Side-chain replacements in an antibody Fv modelled against RNA polymerase subunit omega

The target is DNA-directed RNA polymerase subunit omega from Fusobacteriaceae: MKKGITYDELLDKIPNKYVLATVAGKRCREIESGSESLVKGLKKDTNVQKTFREILSDKIGYDIQETTGE

The starting antibody Fv is: VH: EVQLVESGGGLVQPGGSLRLSCAASGYTFTSYFMHWVRQAPGKGLEWVGMIDPYDDDTRFNPNFKDRFTISADTSKNTAYLQMNSLRAEDTAVYYCATSNVYTYYIDYWGQGTLVTVSS VL: DIQMTQSPSSLSASVGDRVTITCKSSQSLSYRGFGNNYLAWYQQKPGKAPKLLIYWVSRLQSGVPSRFSGSGSGTDFTLTISSLQPEDFATYYCQQHYNLRLTFGQGTKVEIK

Here is the predicted structure of the unmutated complex.
């Protein structure tokens, strides 16, 4: 299991940094509110790291229009 | 070649306990999740739980959480299923099986070991 | 938990027939309806362990014949065998691999007519 997560790896999955930040922020708040993580990372992972691993595992889809504004 | 060999199955009385073993070979034990899946006679597949041998973290089907535990010994490349307070409905073939750490479809299955719970 | 329901429970078919098995999930197997869908199919013969056929809805596992195919999205998924062979008489299970609470369909038995 990879311990580190890089910004470049995340951008490979979501190649727009504003979309990435919005998707990750929204998903992280869902996990903080009690949603179960879709992946098992490491025991010490924060909710932000859990979100990043979900993105790296292709578990989090998004719609650009819904994500970039209303 | 990847091999998973379950052992420890047998006949046990209701209320009893049993520990199943899954000996793994042919791959890096700590790089994959190990699952336990059971199948009652003539019935479908039911996920029991899993362990990440890298950090001993586990996940369980809630139906088993209070009675079953999963552990691993990385020095022996072996995972274990400890079953306590066994009931007749726990009668099944128990498989160990692997998944990668990114998606949770199951790549390799052992041949299974039969657990029979009866008086 | 994500409940998986297969239909039919069993079917009879002849060698050469086209066989279709459906699997329905109680919730979408993708995040908010976007992106990838996470469904696998397994084949199990009597007295044997299951064998992976398909993952990510439509990706064939190495060594699986091309007569097997998968399709679907959201909550509705299909396994198709385009020309049934004698070795395909088995029980088939779908499984969601979207989250770590793995759940399987109840199985579909394909029998020789």
């Amino acid at each position: 299991m990879k311990k580190g997560i890089t910004y470049d790896e995340l951008l490979d999955k979501i190649p727009n940094k504003y979309v990435l930040a919005t998707v990750a922020g929204k998903r992280c708040r869902e996990i903080e509110s009690g949603s179960e993580s879709l992946v098992k990372g490491l025991k010490k992972d924060t909710n932000v790291q859990k979100t990043f691993r979900e993105i790296l595992s292709d578990k989090i889809g998004y719609d650009i229009q819904e994500t970039t504004g209303e | 070649e990847v091999q998973l060999v379950e052992s420890g199955g047998g006949l046990v009385q209701p209320g009893g306990s049993l520990r199943l073993s899954c000996a793994a070979s042919g791959y890096t034990f700590t790089s994959y999740f190990m699952h336990w899946v059971r199948q009652a006679p003539g019935k479908g597949l039911e996920w029991v739980g899993m362990i990440d041998p890298y950090d001993d973290d586990t996940r369980f089907n809630p139906n088993f959480k209070d009675r079953f535990t999963i552990s691993a010994d990385t020095s022996k490349n072996t995972a274990y299923l400890q079953m306590n307070s066994l009931r007749a409905e726990d009668t099944a073939v128990y498989y160990c099986a692997t998944s990668n750490v990114y998606t949770y479809y199951i790549d390799y299955w052992g041949q299974g070991t039969l657990v029979t719970v009866s008086s | 938990d994500i409940q998986m329901t297969q239909s039919p429970s069993s079917l009879s078919a002849s060698v050469g027939d086209r066989v279709t098995i459906t699997c329905k999930s109680s919730q979408s197997l993708s995040y908010r309806g976007f992106g990838n869908n996470y469904l696998a199919w397994y084949q199990q013969k009597p007295g044997k362990a299951p064998k992976l056929l398909i993952y990510w809805v439509s990706r064939l596992q190495s060594g699986v014949p091309s007569r097997f195919s998968g399709s679907g999205s959201g909550t509705d998924f299909t396994l198709t065998i385009s020309s049934l062979q004698p070795e395909d008489f088995a029980t088939y299970y779908c499984q969601q691999h979207y989250n770590l609470r793995l759940t399987f369909g109840q199985g579909t038995k394909v029998e020789i007519k």

The site comprises helical residues Lys26, Arg27, Glu30 and Ser57, together with loop residues, chiefly Met1, Lys2, Glu36 to Lys43 and Asp58 to Asp63. Target residues carry no prefix, while H: and L: mark the antibody's heavy and light chains, each numbered sequentially. All structures and binding effects here are model predictions, and experiments might show otherwise. Each round is compared with the parent sequence, the best design up to that point.

In the first round, L:G35S in CDR-L1 is predicted to impair binding. L:Gly35 only grazes Gly61, and the serine variant cannot be placed reliably on the target. So slight a contact explains little, although the loop may need glycine's flexibility.

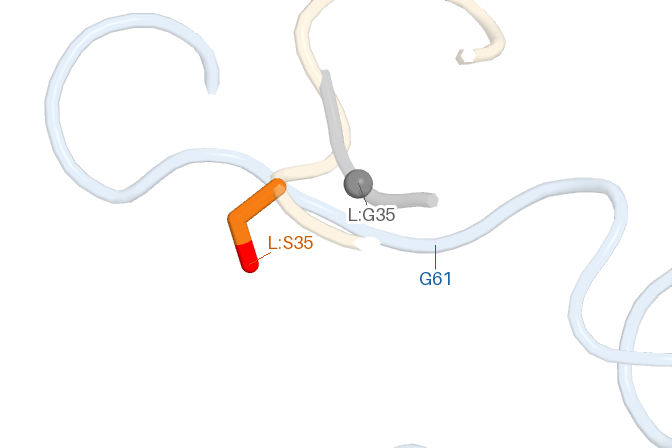
L:G35S near Gly61, with the old side chain in gray, the new one in orange and target residues in blue. Here and below, any dashes link polar atoms that lie close in one sampled model; the discussion ignores those that don't recur across predictions.

The replacement L:Y31W is also predicted to impair binding. L:Tyr31, in CDR-L1, lies against Arg27, Glu30 and Ile60 and hydrogen-bonds to Glu30. The variant's position is uncertain, but tryptophan is bulkier and lacks the hydroxyl, so it plausibly fits less well.

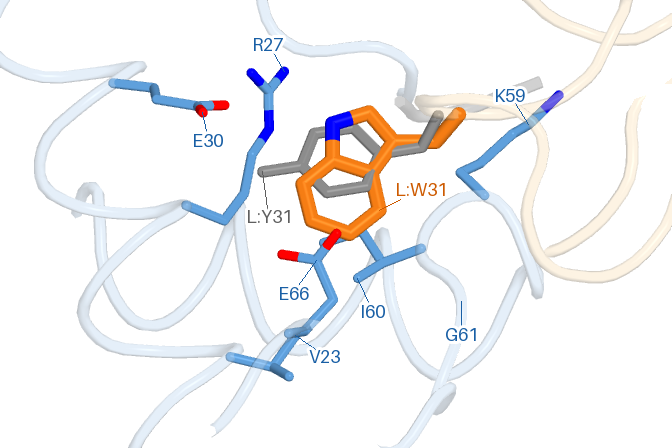
L:Y31W with Arg27, Glu30, Ile60 and neighbouring target residues.

At the same position, L:Y31R is predicted to impair binding and yields no dependable model of the complex. Arginine could in principle pair with Glu30, but it would also approach the positive Arg27. Both results suggest that tyrosine's particular combination of ring and hydroxyl matters.

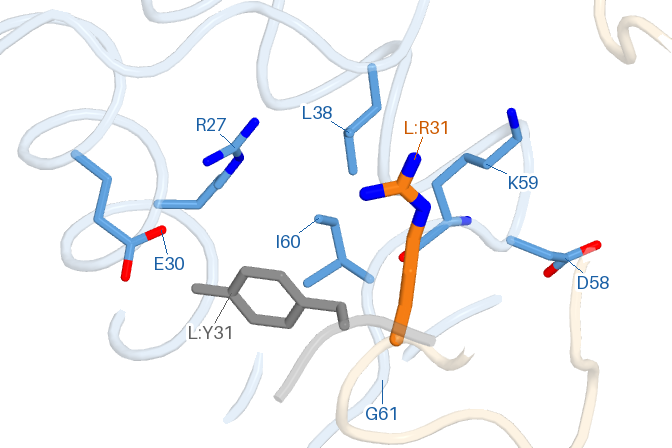
L:Y31R overlaid on the parent's pose, with Arg27, Glu30, Ile60 and nearby residues.

The CDR-L3 pair L:Y98H/N99T is predicted to impair binding. In the parent sequence both residues touch Leu38, and L:Tyr98 also meets Lys59 through packing and a backbone hydrogen bond. The variant's placement is unresolved, and neither replacement can be singled out.

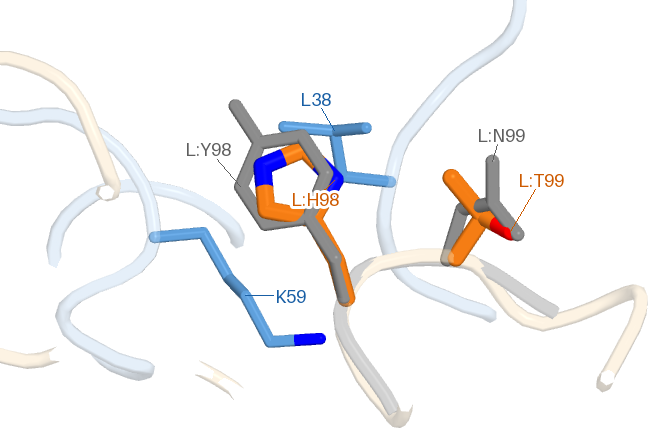
L:Y98H/N99T overlaid on the parent's pose, with Leu38 and Lys59.

With L:F34Y in CDR-L1, predicted binding is essentially unchanged. Either ring rests against Gly61, Tyr62 and Asp63, and tyrosine exchanges packing against Glu66 for a hydrogen bond to it. Elsewhere, H:Tyr54 reaches Lys3 and L:Asn99 leaves Leu38. The new bond brings no evident net gain, so phenylalanine stays.

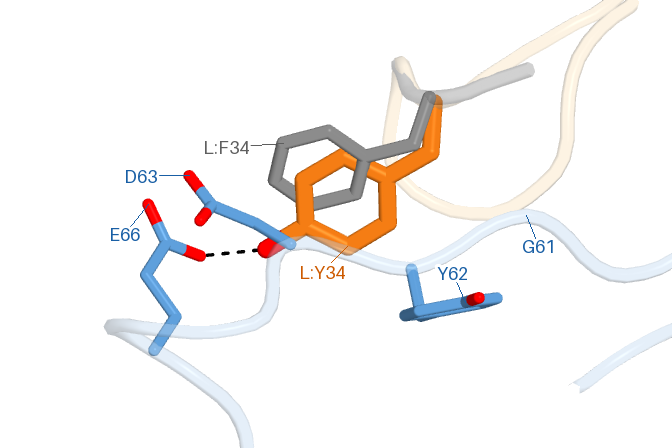
L:F34Y with Gly61, Tyr62, Asp63 and Glu66.

In CDR-L3, L:R101H is predicted to impair binding. L:Arg101 forms a salt bridge with Glu36. No trustworthy arrangement emerges for the variant, but histidine, shorter and mostly uncharged, is unlikely to reproduce that pairing.

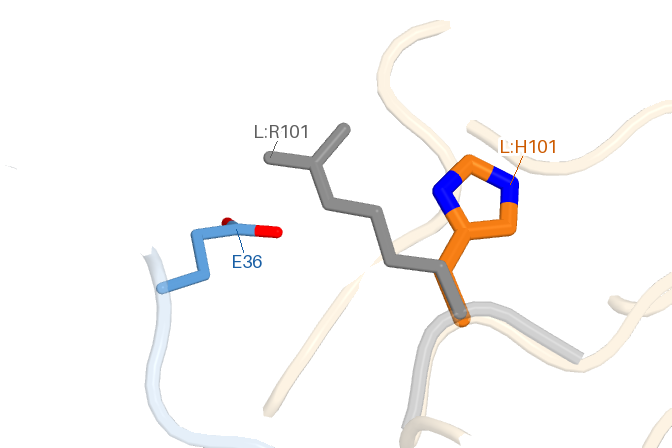
L:R101H overlaid on the parent's pose, with Glu36.

The single replacement L:Y98I is predicted to impair binding, again leaving the docking uncertain. Isoleucine can still offer a backbone hydrogen bond, so the likelier difficulty is that its branched side chain substitutes poorly for a flat ring against Leu38 and Lys59.

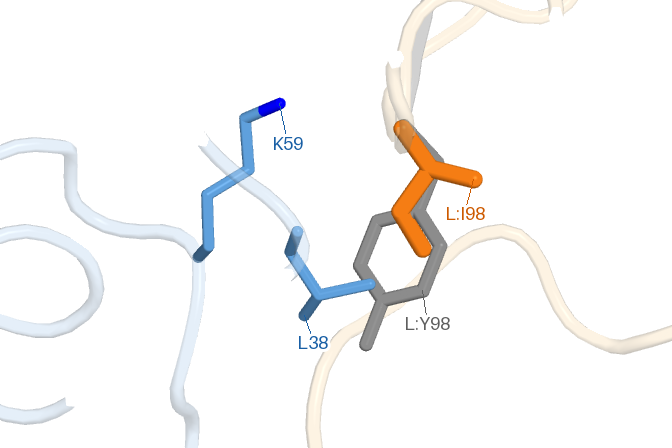
L:Y98I overlaid on the parent's pose, with Leu38 and Lys59.

L:Y38F, in CDR-L1, is predicted to improve binding and enters the parent sequence. Tyrosine hydrogen-bonds to the backbone of Ser57 and Asp58, whereas phenylalanine keeps only the packing against Lys59. H:Tyr54 gains contact with Lys3, while L:Tyr98 loses its packing against Lys59 and L:Asn99 leaves Leu38. The lost bonds may not have repaid the cost of stripping water from the hydroxyl.

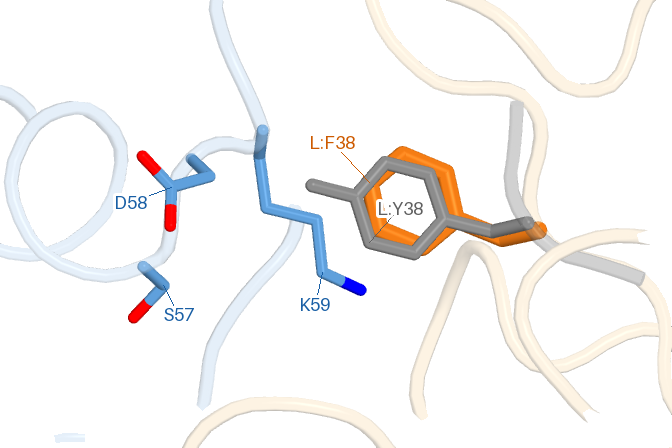
L:Y38F with Ser57, Asp58 and Lys59.

In CDR-H2, H:D57G is predicted to impair binding severely. H:Asp57 lies against Lys40 and Lys43 and, in this parent, forms a salt bridge with Lys40, as H:Asp52 and H:Asp55 do. The variant has no well-defined placement, and removing both charge and side chain presumably disrupts this acidic cluster.

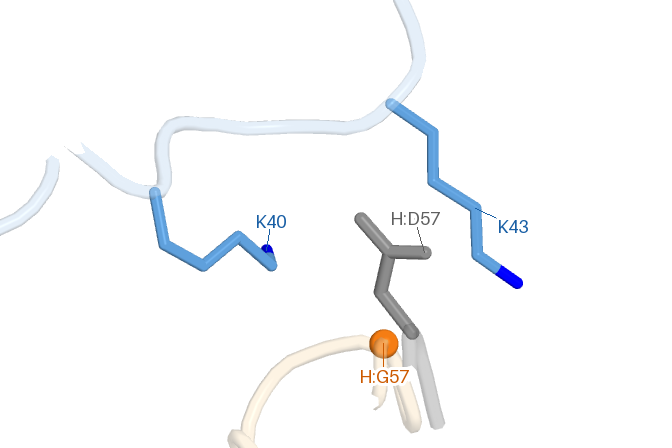
H:D57G with Lys40 and Lys43.

L:N36R is predicted to improve binding and is carried forward. This CDR-L1 asparagine hydrogen-bonds to the backbone of Asp58, whereas arginine lies along that residue and forms a salt bridge with it. The charge pairing probably accounts for the gain. H:Tyr104 also reaches Lys59, although H:Phe33 loses Met1 and H:Tyr54 loses Lys3.

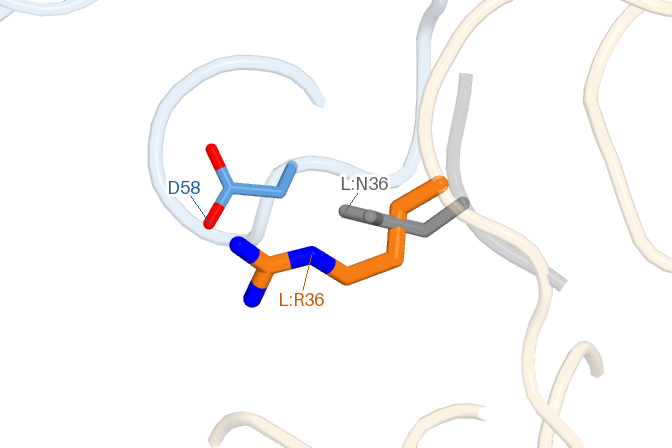
L:N36R with Asp58.

For H:D57N, the prediction is sharply impaired binding. Asparagine still touches Lys40 but loses the salt bridge and the contact with Lys43. The H:Asp55–Lys43 and H:Tyr104–Lys59 packing and the L:Arg36–Asp58 salt bridge also disappear. Since asparagine nearly matches aspartate in size, this result and the glycine one point to a need for negative charge.

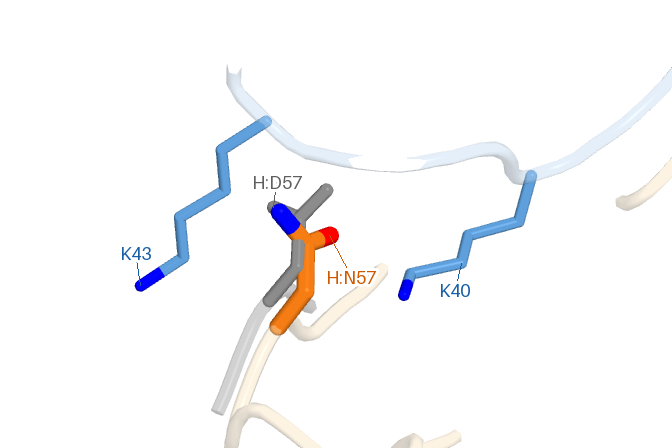
H:D57N with Lys40 and Lys43.

L:F38Q is predicted to impair binding. L:Phe38 now sits against both Asp58 and Lys59; glutamine keeps the Lys59 contact and hydrogen-bonds to the Asp58 backbone. Even with new contacts from H:Tyr102 to Ser57 and L:Trp56 to Asp58, a polar group appears less suitable here than a nonpolar ring.

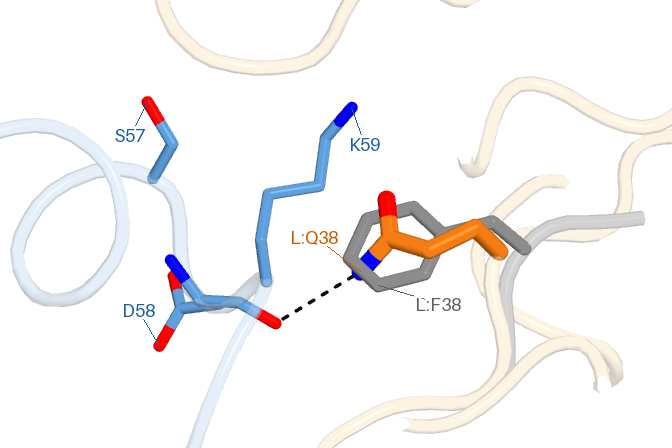
L:F38Q with Ser57, Asp58 and Lys59.

A large impairment of binding is predicted for L:R32P in CDR-L1. The arginine's salt bridge with Glu30 is lost, and proline makes no lasting contact with the target. L:Phe34 gains contact with Asp58 and Lys59, and H:Arg59 with Lys40, which suggests that the loop or the whole interface shifts as well.

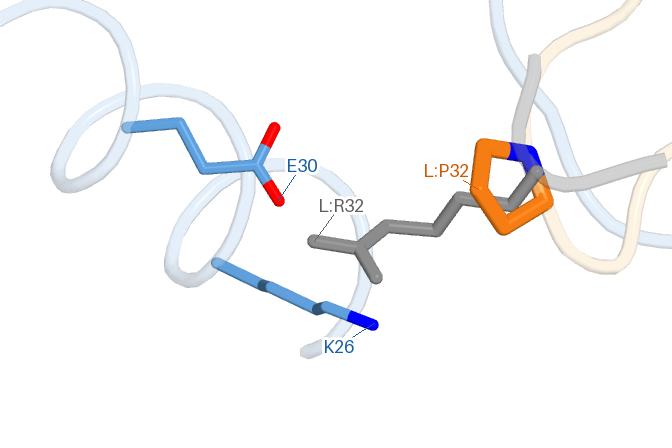
L:R32P with Lys26 and Glu30.

L:R101P is likewise predicted to impair binding greatly. Proline gives up the Glu36 salt bridge and has no stable partner. L:His97 and H:Tyr104 lose Lys59 and L:Leu100 loses Val39, although H:Tyr102 gains Ser57 and L:Asn99 regains Leu38. As with histidine, the missing charge probably matters, and proline may additionally distort CDR-L3.

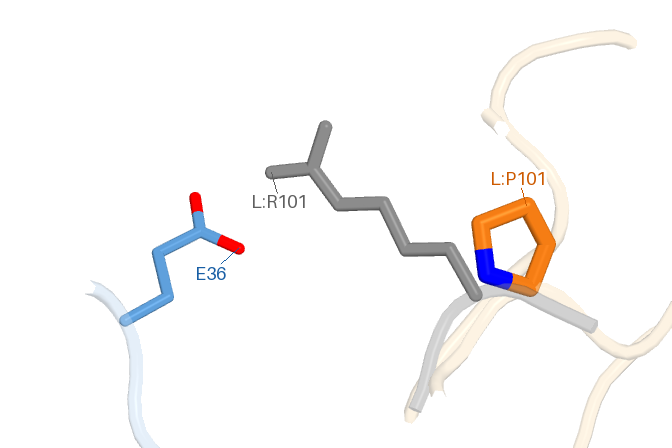
L:R101P with Glu36.

Together, H:F33E and L:H97F are predicted to impair binding. In CDR-H1, the phenylalanine ring lies against Lys40, whereas glutamate hardly reaches it despite the opposite charge. In CDR-L3, the backbone hydrogen bond from position 97 to Lys59 survives. The lost ring packing is a plausible cause, but the two effects cannot be separated.

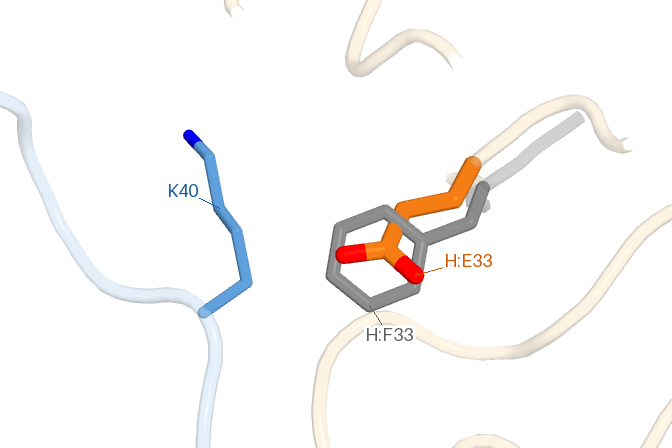
H:F33E with Lys40.

The reversion L:F38Y, now made alongside L:Arg36, is predicted to impair binding strongly. Tyrosine recovers its hydrogen bonds to the Ser57 and Asp58 backbone and still touches Lys59, but no longer makes phenylalanine's packing contact with Asp58. H:Tyr104 loses Lys59, while H:Phe33 regains Met1. Both polar residues tried here thus bond to the target's backbone, yet both fare worse than phenylalanine.

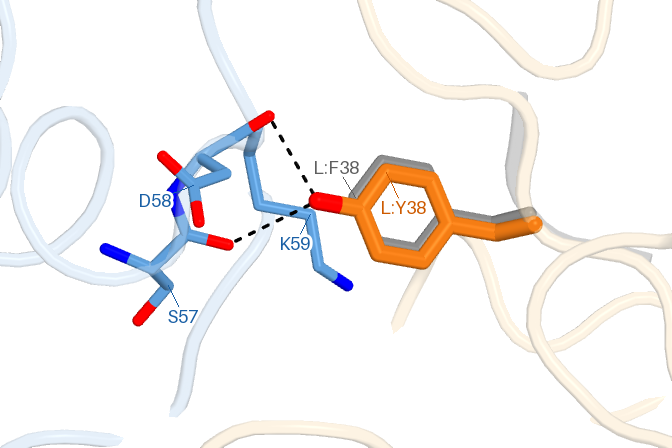
L:F38Y with Ser57, Asp58 and Lys59.

The combination L:R32Y/Y98H is predicted to impair binding substantially. It removes the arginine that pairs with Glu30 and changes the ring beside Leu38, leaving no credible placement. Both positions have been sensitive before, and either replacement could contribute.

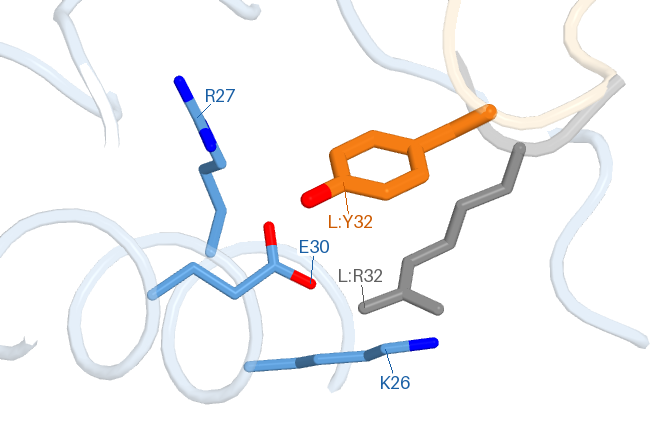
L:R32Y with Lys26, Arg27 and Glu30.

H:Y104E/L:Y98F is predicted to improve binding, and both replacements are retained. In CDR-H3, tyrosine's packing against Val39 and Lys59 and its hydrogen bond to the Lys40 backbone give way to a glutamate salt bridge with Lys59. L:Phe98 preserves the Leu38 contact and the backbone bond to Lys59, and H:Tyr102 gains a hydrogen bond to the Lys2 backbone. The new charge pair is an attractive explanation, but neither replacement is tested alone.

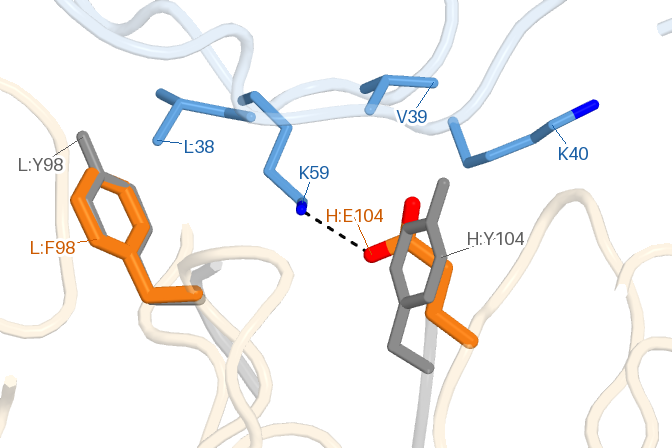
H:Y104E/L:Y98F with Leu38, Val39, Lys40 and Lys59.

The best design overall carries H:Y104E and L:N36R/Y38F/Y98F. It is predicted to bind far better than the starting Fv, with moderate confidence in the modelled interface.

Its sequence is: VH: EVQLVESGGGLVQPGGSLRLSCAASGYTFTSYFMHWVRQAPGKGLEWVGMIDPYDDDTRFNPNFKDRFTISADTSKNTAYLQMNSLRAEDTAVYYCATSNVYTEYIDYWGQGTLVTVSS VL: DIQMTQSPSSLSASVGDRVTITCKSSQSLSYRGFGRNFLAWYQQKPGKAPKLLIYWVSRLQSGVPSRFSGSGSGTDFTLTISSLQPEDFATYYCQQHFNLRLTFGQGTKVEIK

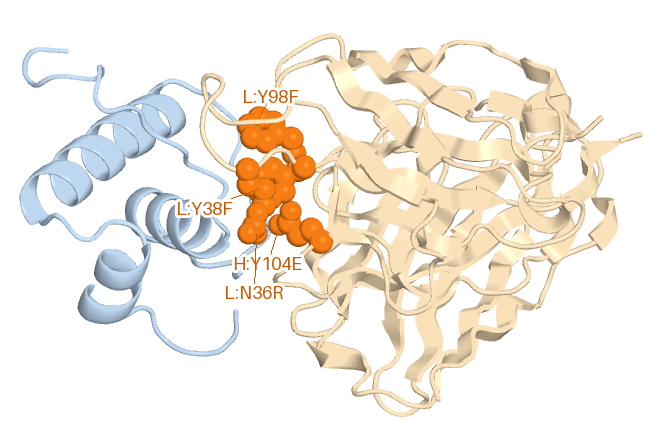
The final complex, with the target in pale blue, the binder in pale orange and side chains that differ from the start as orange spheres.

The predictions favor a binder that matches this target's charged side chains with opposite charges. Lys40 is held by H:Asp52, H:Asp55 and H:Asp57, the last two also meeting Lys43, and even a neutral amide at H:57 is costly. Glu30, Glu36 and Asp58 are best met by arginines at L:32, L:101 and L:36, although L:Arg32 also lies near the like-charged Lys26. Lys59 pairs with H:Glu104, which is supported only in combination with L:Phe98, and takes backbone hydrogen bonds from L:97 and L:98.

Between these charge pairs, the models favor aromatic rings: tyrosine at L:31 against Arg27, Glu30 and Ile60, phenylalanine at L:38 against Asp58 and Lys59, and either ring at L:34 over Gly61 to Asp63. Phenylalanine or tyrosine suits L:98 beside Leu38, and H:Phe33 against Lys40 is probably worth keeping. The predictions argue against serine in place of L:Gly35, proline in place of the salt-bridging arginines at L:32 and L:101, and polar groups at L:38, even when they add hydrogen bonds.